# Substitutions in a minibinder against a Leptospira DUF309 protein

The starting design is a 91-residue minibinder that rests mainly through its second helix on a largely helical site of the target, a DUF309 domain-containing protein from Leptospira. All structures and binding outcomes here are predictions, untested by experiment.

Target: MEFDPEILAILEKVKQGDSDSSFGYAWEEGRKLYLKGRYFELHEVFEFQWKKETGGRRLLLHGWIQLAISLNKVFVKPNIRGSKMQAEKSKEKFLKLSETGELSAFGKDQTIDIIHYLEKLLSLFESEESWDLERIKELSLPEMQENAKELFSSSVFPRE

Starting design: MRLSLKEIDAAFRAIARRAGIDEDEQDNYMAVSGRIKESELEEARRAYSEKHGLPEDFFDEFILIAIYFLVNRHGLDPAEIDEFIEMLKEQ

Co-folded model of the target and the binder:
Amino acid sequence: MEFDPEILAILEKVKQGDSDSSFGYAWEEGRKLYLKGRYFELHEVFEFQWKKETGGRRLLLHGWIQLAISLNKVFVKPNIRGSKMQAEKSKEKFLKLSETGELSAFGKDQTIDIIHYLEKLLSLFESEESWDLERIKELSLPEMQENAKELFSSSVFPRE
Amino acid sequence: MRLSLKEIDAAFRAIARRAGIDEDEQDNYMAVSGRIKESELEEARRAYSEKHGLPEDFFDEFILIAIYFLVNRHGLDPAEIDEFIEMLKEQ
Repeated sequence: MEFDPEILAILEKVKQGDSDSSFGYAWEEGRKLYLKGRYFELHEVFEFQWKKETGGRRLLLHGWIQLAISLNKVFVKPNIRGSKMQAEKSKEKFLKLSETGELSAFGKDQTIDIIHYLEKLLSLFESEESWDLERIKELSLPEMQENAKELFSSSVFPRE
Repeated sequence: MRLSLKEIDAAFRAIARRAGIDEDEQDNYMAVSGRIKESELEEARRAYSEKHGLPEDFFDEFILIAIYFLVNRHGLDPAEIDEFIEMLKEQ
């Protein structure tokens, strides 16, 4: 078993139903993990939802998955090359997301803030074998919004 | 005979495509590194070095993580991993 029991319970609920029915739950649980610095578990929860997604919602989750892996390689299990690779891929996803036309004005602003964080993070990688880890750890982490629906135009989520 | 991360990534993607692993899933292969103990990586390095007659320093951490992903997440068999290692040697 690859998952601890707490995370397994979350994943079982994310697996049930279609992507629309589970998105809010997955986002909420992932955000709780983010706020606790549990970046590896965040990526696990988002990955299960991500597998069911398309379009801008898929790009959003993918960007957060890769950011979470990068942060895990900063704060939990330090790994210079892995953190850099994943931060670069995360930035790629958020840039693509910003180009989809699916984001609200608020969502565009939030995405720009995440991209700026990633640019600052990447600027502190000096080589494949060297980074300014103390300055990296001092960066203000990007905010993960409580309600993901606010990031998108009204047509991205089904109406009730 | 040390490969760059770019060379490792190219070989990894080639074998992952042959195995039918989705391109977006390929982008996440580094995620599994959080599940791998250092002792497991060292054991794998010795085993693959011995099996293929290559120096241990050929088996970069990223090669071992890629192998772990291919085997543990996607069930590739030893022959498919042998092919991956042959691709790496051709870089």

Along binder helix 2, Asp24, Asp27 and Arg35 form salt bridges to the target. Binder Leu5 and Phe62, from helices 1 and 4, lie against target Met85. Each round alters the working design, the best so far.

## Round 1: A31V+S33D

Problem: Is any binding penalty predicted from A31V+S33D?

Solution: None, and no bonus either, so the working design stands. In helix 2, Val31 touches target His43 and Ile69 as alanine does. Asp33 turns serine's hydrogen bond with target Lys73 into a salt bridge and adds a backbone hydrogen bond to Lys77. Binder Asp22 loses its bridge to target Arg58, possibly offsetting this.

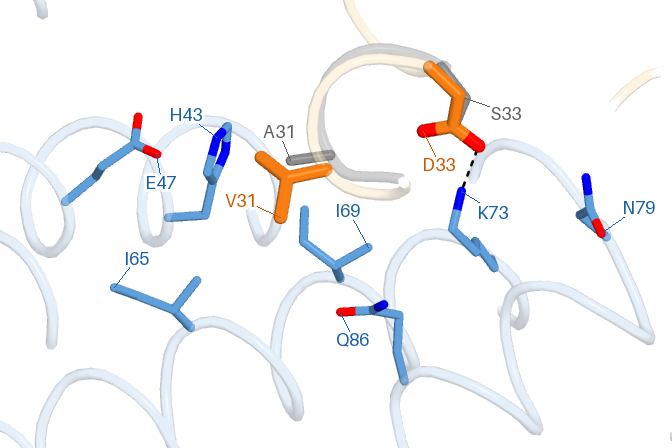
A31V+S33D near target His43, Ile69 and Lys73, with old side chains gray, new ones orange and target residues blue. Here and below, any dashes link polar atoms that lie close in one sampled model; the text follows the consensus of the predictions, so the two can differ.

## Round 2: D27Y

Problem: Should D27Y be considered a gain-of-binding variant?

Solution: No, it loses much of its predicted binding and is dropped. Binder Asp27 bridges to target Lys89 and Lys93 and makes a backbone hydrogen bond to Gln66. Bulky, neutral tyrosine cannot replace those charge pairs, which may explain why no reliable complex emerges.

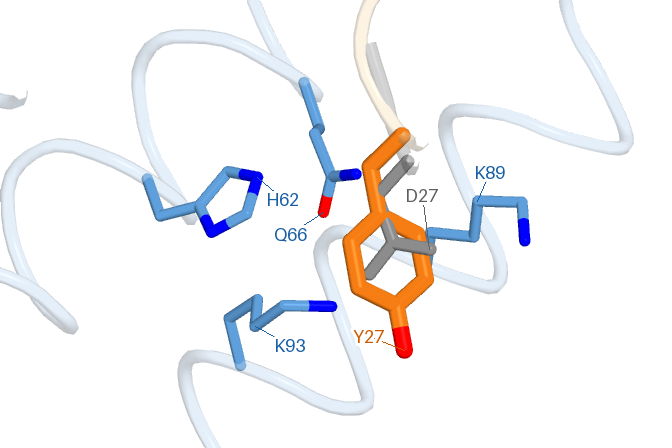
D27Y beside target Gln66, Lys89 and Lys93.

## Round 3: D27A+S33N

Problem: For D27A+S33N, in which direction does predicted binding move, if any?

Solution: Steeply downward, and neither substitution stays. The binder cannot be placed with confidence. Alanine removes the carboxylate facing the target lysines, a likely cause, though changing binder Ser33, the partner of target Lys73, may contribute.

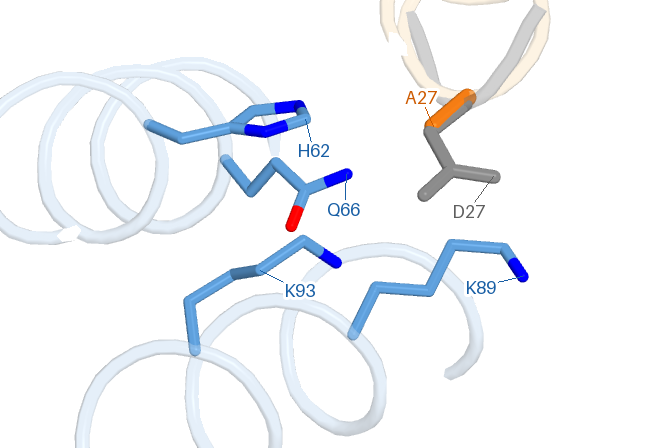
D27A near target His62, Lys89 and Lys93.

## Round 4: D27Q

Problem: Is it true that D27Q would leave binding unaffected?

Solution: No, predicted binding drops sharply, so Asp27 remains. Glutamine is polar but longer and uncharged, and it yields no dependable bound arrangement. Hydrogen-bonding ability alone seems insufficient beside the target lysines.

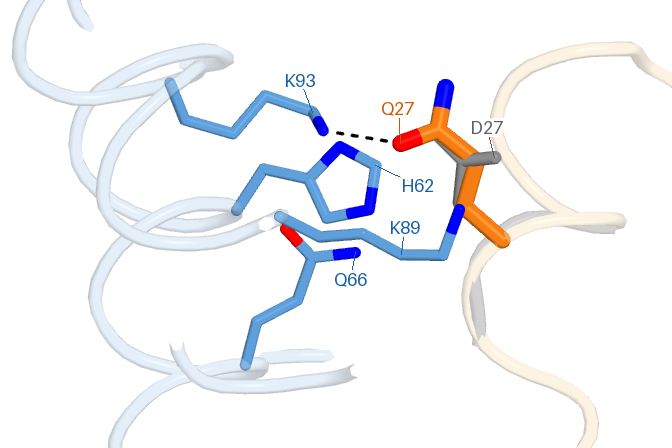
D27Q with target Gln66, Lys89 and Lys93.

## Round 5: L5Q+E61H

Problem: Would L5Q+E61H hurt the binder's grip?

Solution: Yes, the modelled grip weakens greatly, and the pair is discarded. Beforehand, Leu5 rests on target Met85 and Glu61, in helix 4, hydrogen-bonds to target Asn79. Disturbing either could matter, but the variant's placement is too uncertain to tell.

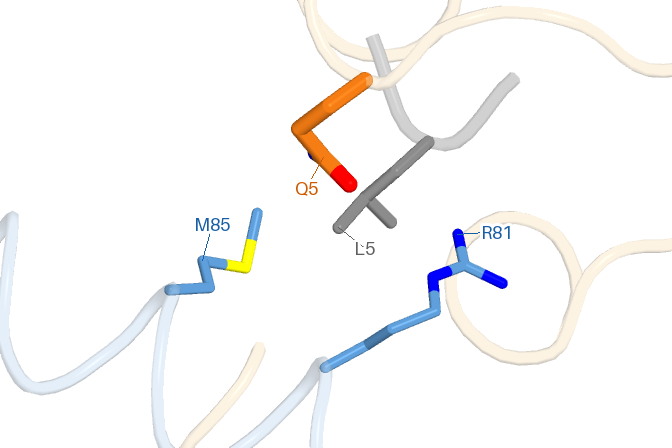
L5Q beside target Arg81 and Met85.

## Round 6: A31L

Problem: Would A31L outcompete the working design for the target?

Solution: Plausibly yes: predicted binding improves, and A31L is adopted. Leucine keeps alanine's contacts with target His43 and Ile69 and also reaches Ile65, which valine does not. This extra hydrophobic packing may outweigh losing binder Asp22's bridge to target Arg58 and binder Arg35's hydrogen bond to the target Glu2 backbone.

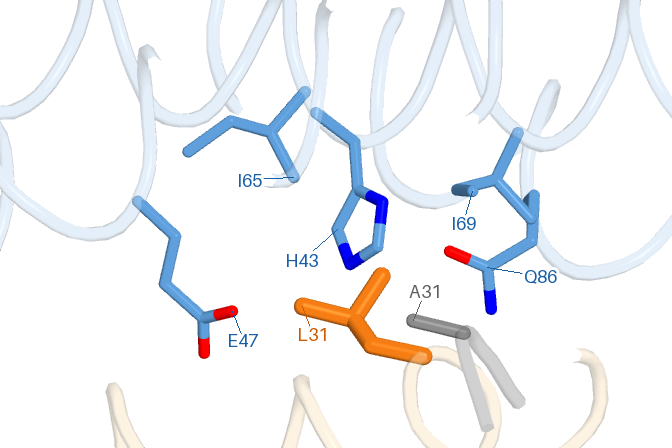
A31L among target His43, Ile65 and Ile69.

## Round 7: L31G+F62D

Problem: Is any binding penalty expected from L31G+F62D?

Solution: None; the prediction is a bonus, and both carry forward. Gly31 gives up leucine's packing, only grazing target Phe40, His43 and Ile69. Where Phe62 lies against target Arg81, Gly82 and Met85, Asp62 forms a salt bridge with Arg81 and a hydrogen bond with Asn79, while binder Glu61 loses its bond to Asn79.

Binder Leu3, Leu5 and Asp27 gain backbone hydrogen bonds to target Arg81, Glu128 and Gln86, respectively. The binder may settle differently, but neither substitution can be credited alone.

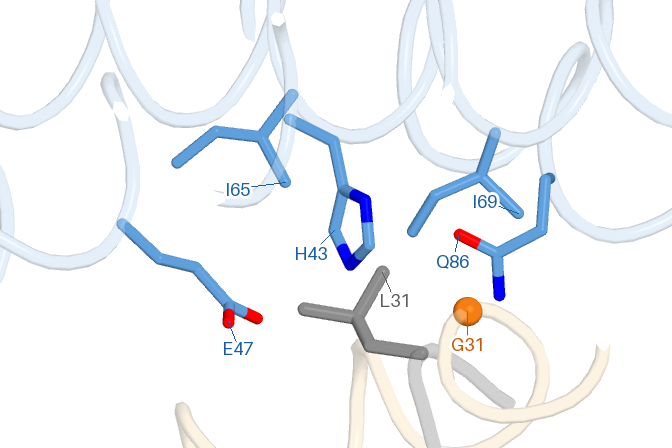
L31G near target His43, Ile65 and Ile69.

## Round 8: L5V+R73K

Problem: Does L5V+R73K count as a gain-of-binding variant?

Solution: No, it loses predicted binding and is set aside. Val5 still touches target Arg81 and Glu128 but lacks leucine's Met85 contact and backbone hydrogen bond to Glu128. In binder helix 4, Arg73 bridges target Glu44 and Glu47, whereas lysine holds only Glu47. Shorter reach at either position could be responsible.

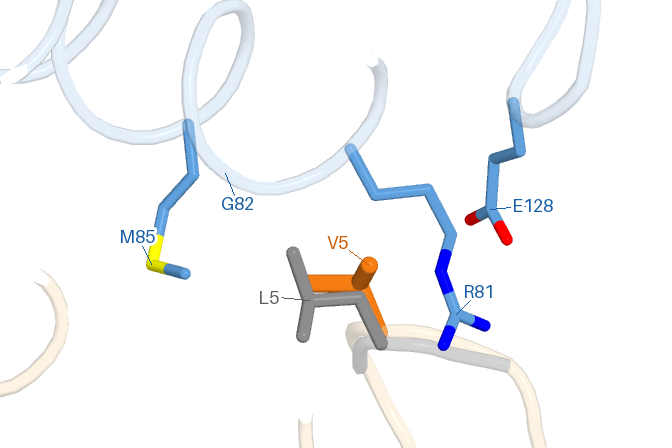
L5V with target Arg81, Met85 and Glu128.

## Round 9: I36P

Problem: Which way, if any, does I36P shift computed binding?

Solution: Far downward, so Ile36 stays. This binder loop residue makes a backbone hydrogen bond to target Lys77; proline loses it and merely brushes target Met1. Binder Met30 also leaves target Met85, although binder Gly31 gains a backbone bond to target His43. Proline's rigid ring and missing amide hydrogen probably disrupt the loop.

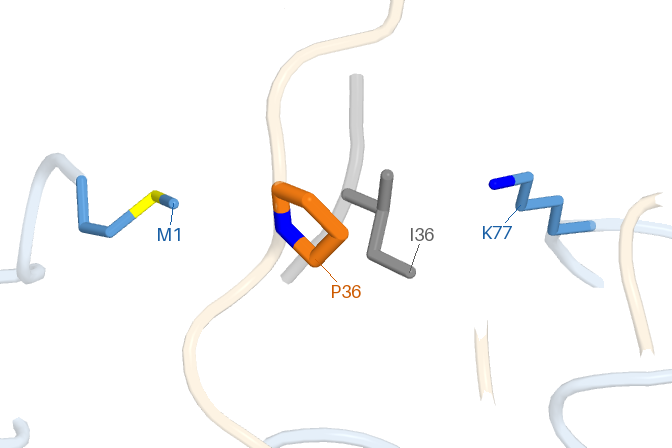
I36P near target Met1 and Lys77.

## Round 10: M30Q

Problem: Is it true that M30Q would make no difference to binding?

Solution: No, predicted binding rises, and Gln30 joins the working design. In helix 2, it keeps methionine's backbone hydrogen bond to target Lys73 and its packing against Lys73 and Gln86, while trading Met85 for Gly82. Its amide adds a hydrogen bond to Lys73, the likely benefit.

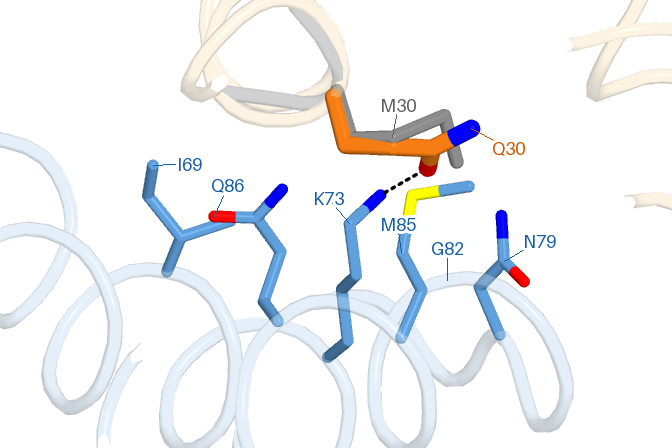
M30Q among target Lys73, Gly82, Met85 and Gln86.

## Round 11: Y29W+L41E

Problem: Would Y29W+L41E loosen the binder's hold?

Solution: No, it is predicted to improve it, and both are kept. Tyr29, in helix 2, rests on target Met85, which tryptophan only skims. Position 41, in helix 3, has no lasting target contact before or after. The contacts do not explain this gain.

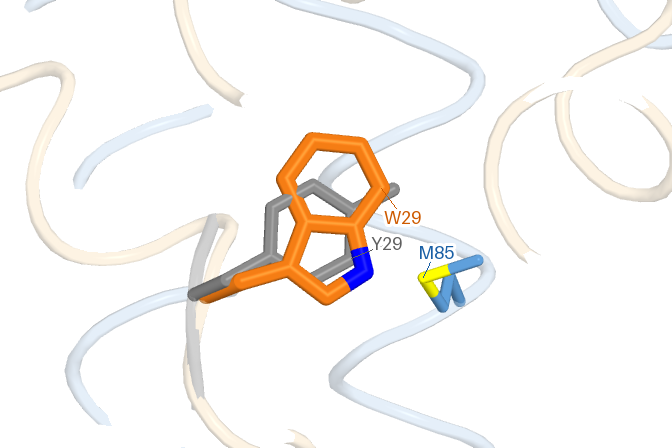
Y29W beside target Met85.

## Round 12: I8V+R13K

Problem: Would I8V+R13K outcompete the working design?

Solution: Plausibly not; they are predicted to be evenly matched, so nothing changes. In helix 1, Val8 loses isoleucine's faint touch on target Arg81, while Lys13, like arginine, leaves a positive charge near target Lys89.

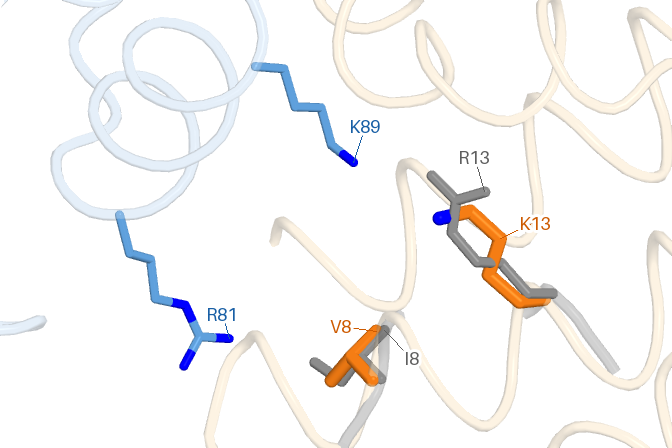
I8V+R13K with target Arg81 and Lys89.

## Round 13: Q30Y

Problem: Does Q30Y carry any binding penalty?

Solution: Yes, a predicted penalty, so Gln30 remains. Tyrosine adds packing against target Met85 and a hydrogen bond to Asn79 but forfeits glutamine's hydrogen bonding to Lys73. Among other shifts, binder Asn28 loses its bond to target Glu47, which binder Glu25 now approaches with like charge. The added contacts apparently fail to compensate.

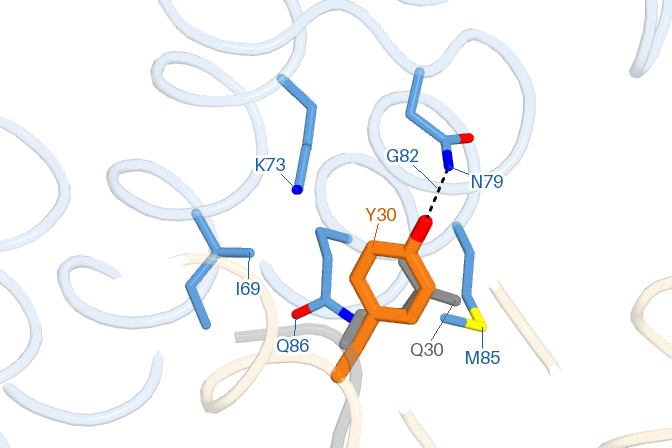
Q30Y among target Lys73, Asn79 and Met85.

## Round 14: E7Q+A11L

Problem: Should E7Q+A11L be classed as a gain-of-binding variant?

Solution: No, the predicted effect is neutral, and neither is adopted. These helix 1 positions make no persistent target contact with either the old or the new side chains.

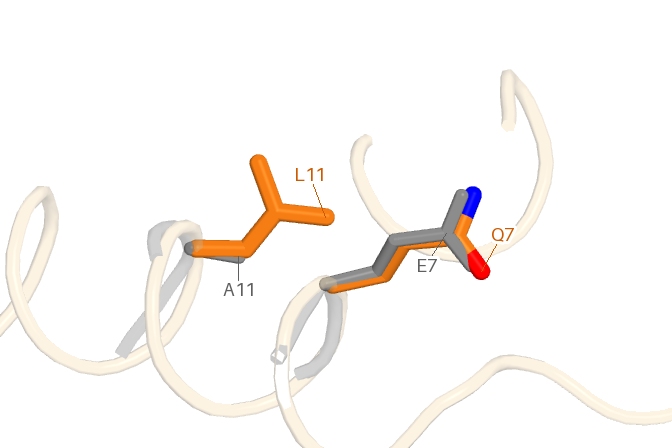
E7Q+A11L, with no target residue near enough to draw.

## Round 15: D27L+Q30I

Problem: For D27L+Q30I, what is the direction of any change in binding?

Solution: Downward: predicted binding deteriorates severely, and the working design stands. No trustworthy bound structure results. Hydrocarbon side chains cannot reproduce Asp27's bridges to target Lys89 and Lys93 or Gln30's side-chain hydrogen bond to target Lys73, so both substitutions may contribute.

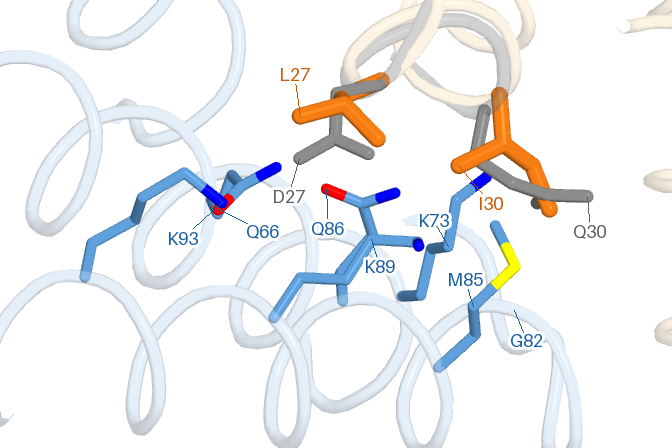
D27L+Q30I near target Lys73, Lys89 and Lys93.

## The final design and what the target wants

The best design comes from round 11 and carries Y29W+M30Q+A31G+L41E+F62D relative to the start. It is predicted to bind far better, with a confidently modelled interface.

Final design: MRLSLKEIDAAFRAIARRAGIDEDEQDNWQGVSGRIKESEEEEARRAYSEKHGLPEDFFDEDILIAIYFLVNRHGLDPAEIDEFIEMLKEQ

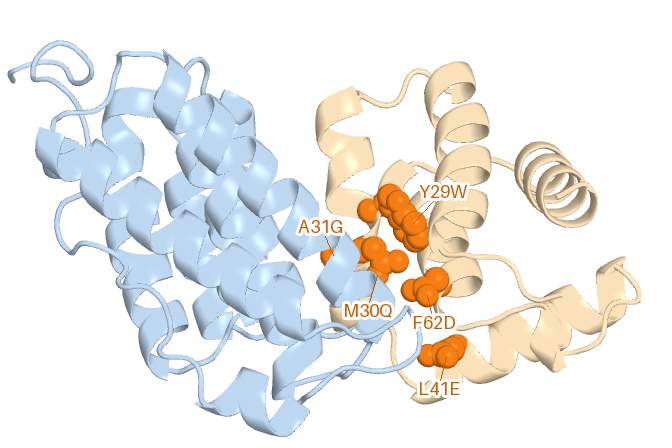
The final complex, with the target pale blue, the binder pale orange and side chains that differ from the start as orange spheres.

The predictions favor acidic and polar partners for the target's basic residues: binder Asp27 for Lys89 and Lys93, Gln30 for Lys73, Asp22 and Asp24 for Arg58, and Asp60 and Asp62 for Arg81. Binder Arg35 and Arg73 answer target Glu44 and Glu47, while binder Leu5 supplies hydrophobic packing on target Met85. Leucine helps at binder position 31, yet glycine together with Asp62 does better. Trp29 and Glu41 are likewise supported only as a pair.

The predictions argue against removing the charge at binder position 27, placing tyrosine at 30 or proline at 36, and shortening Leu5 and Arg73 together.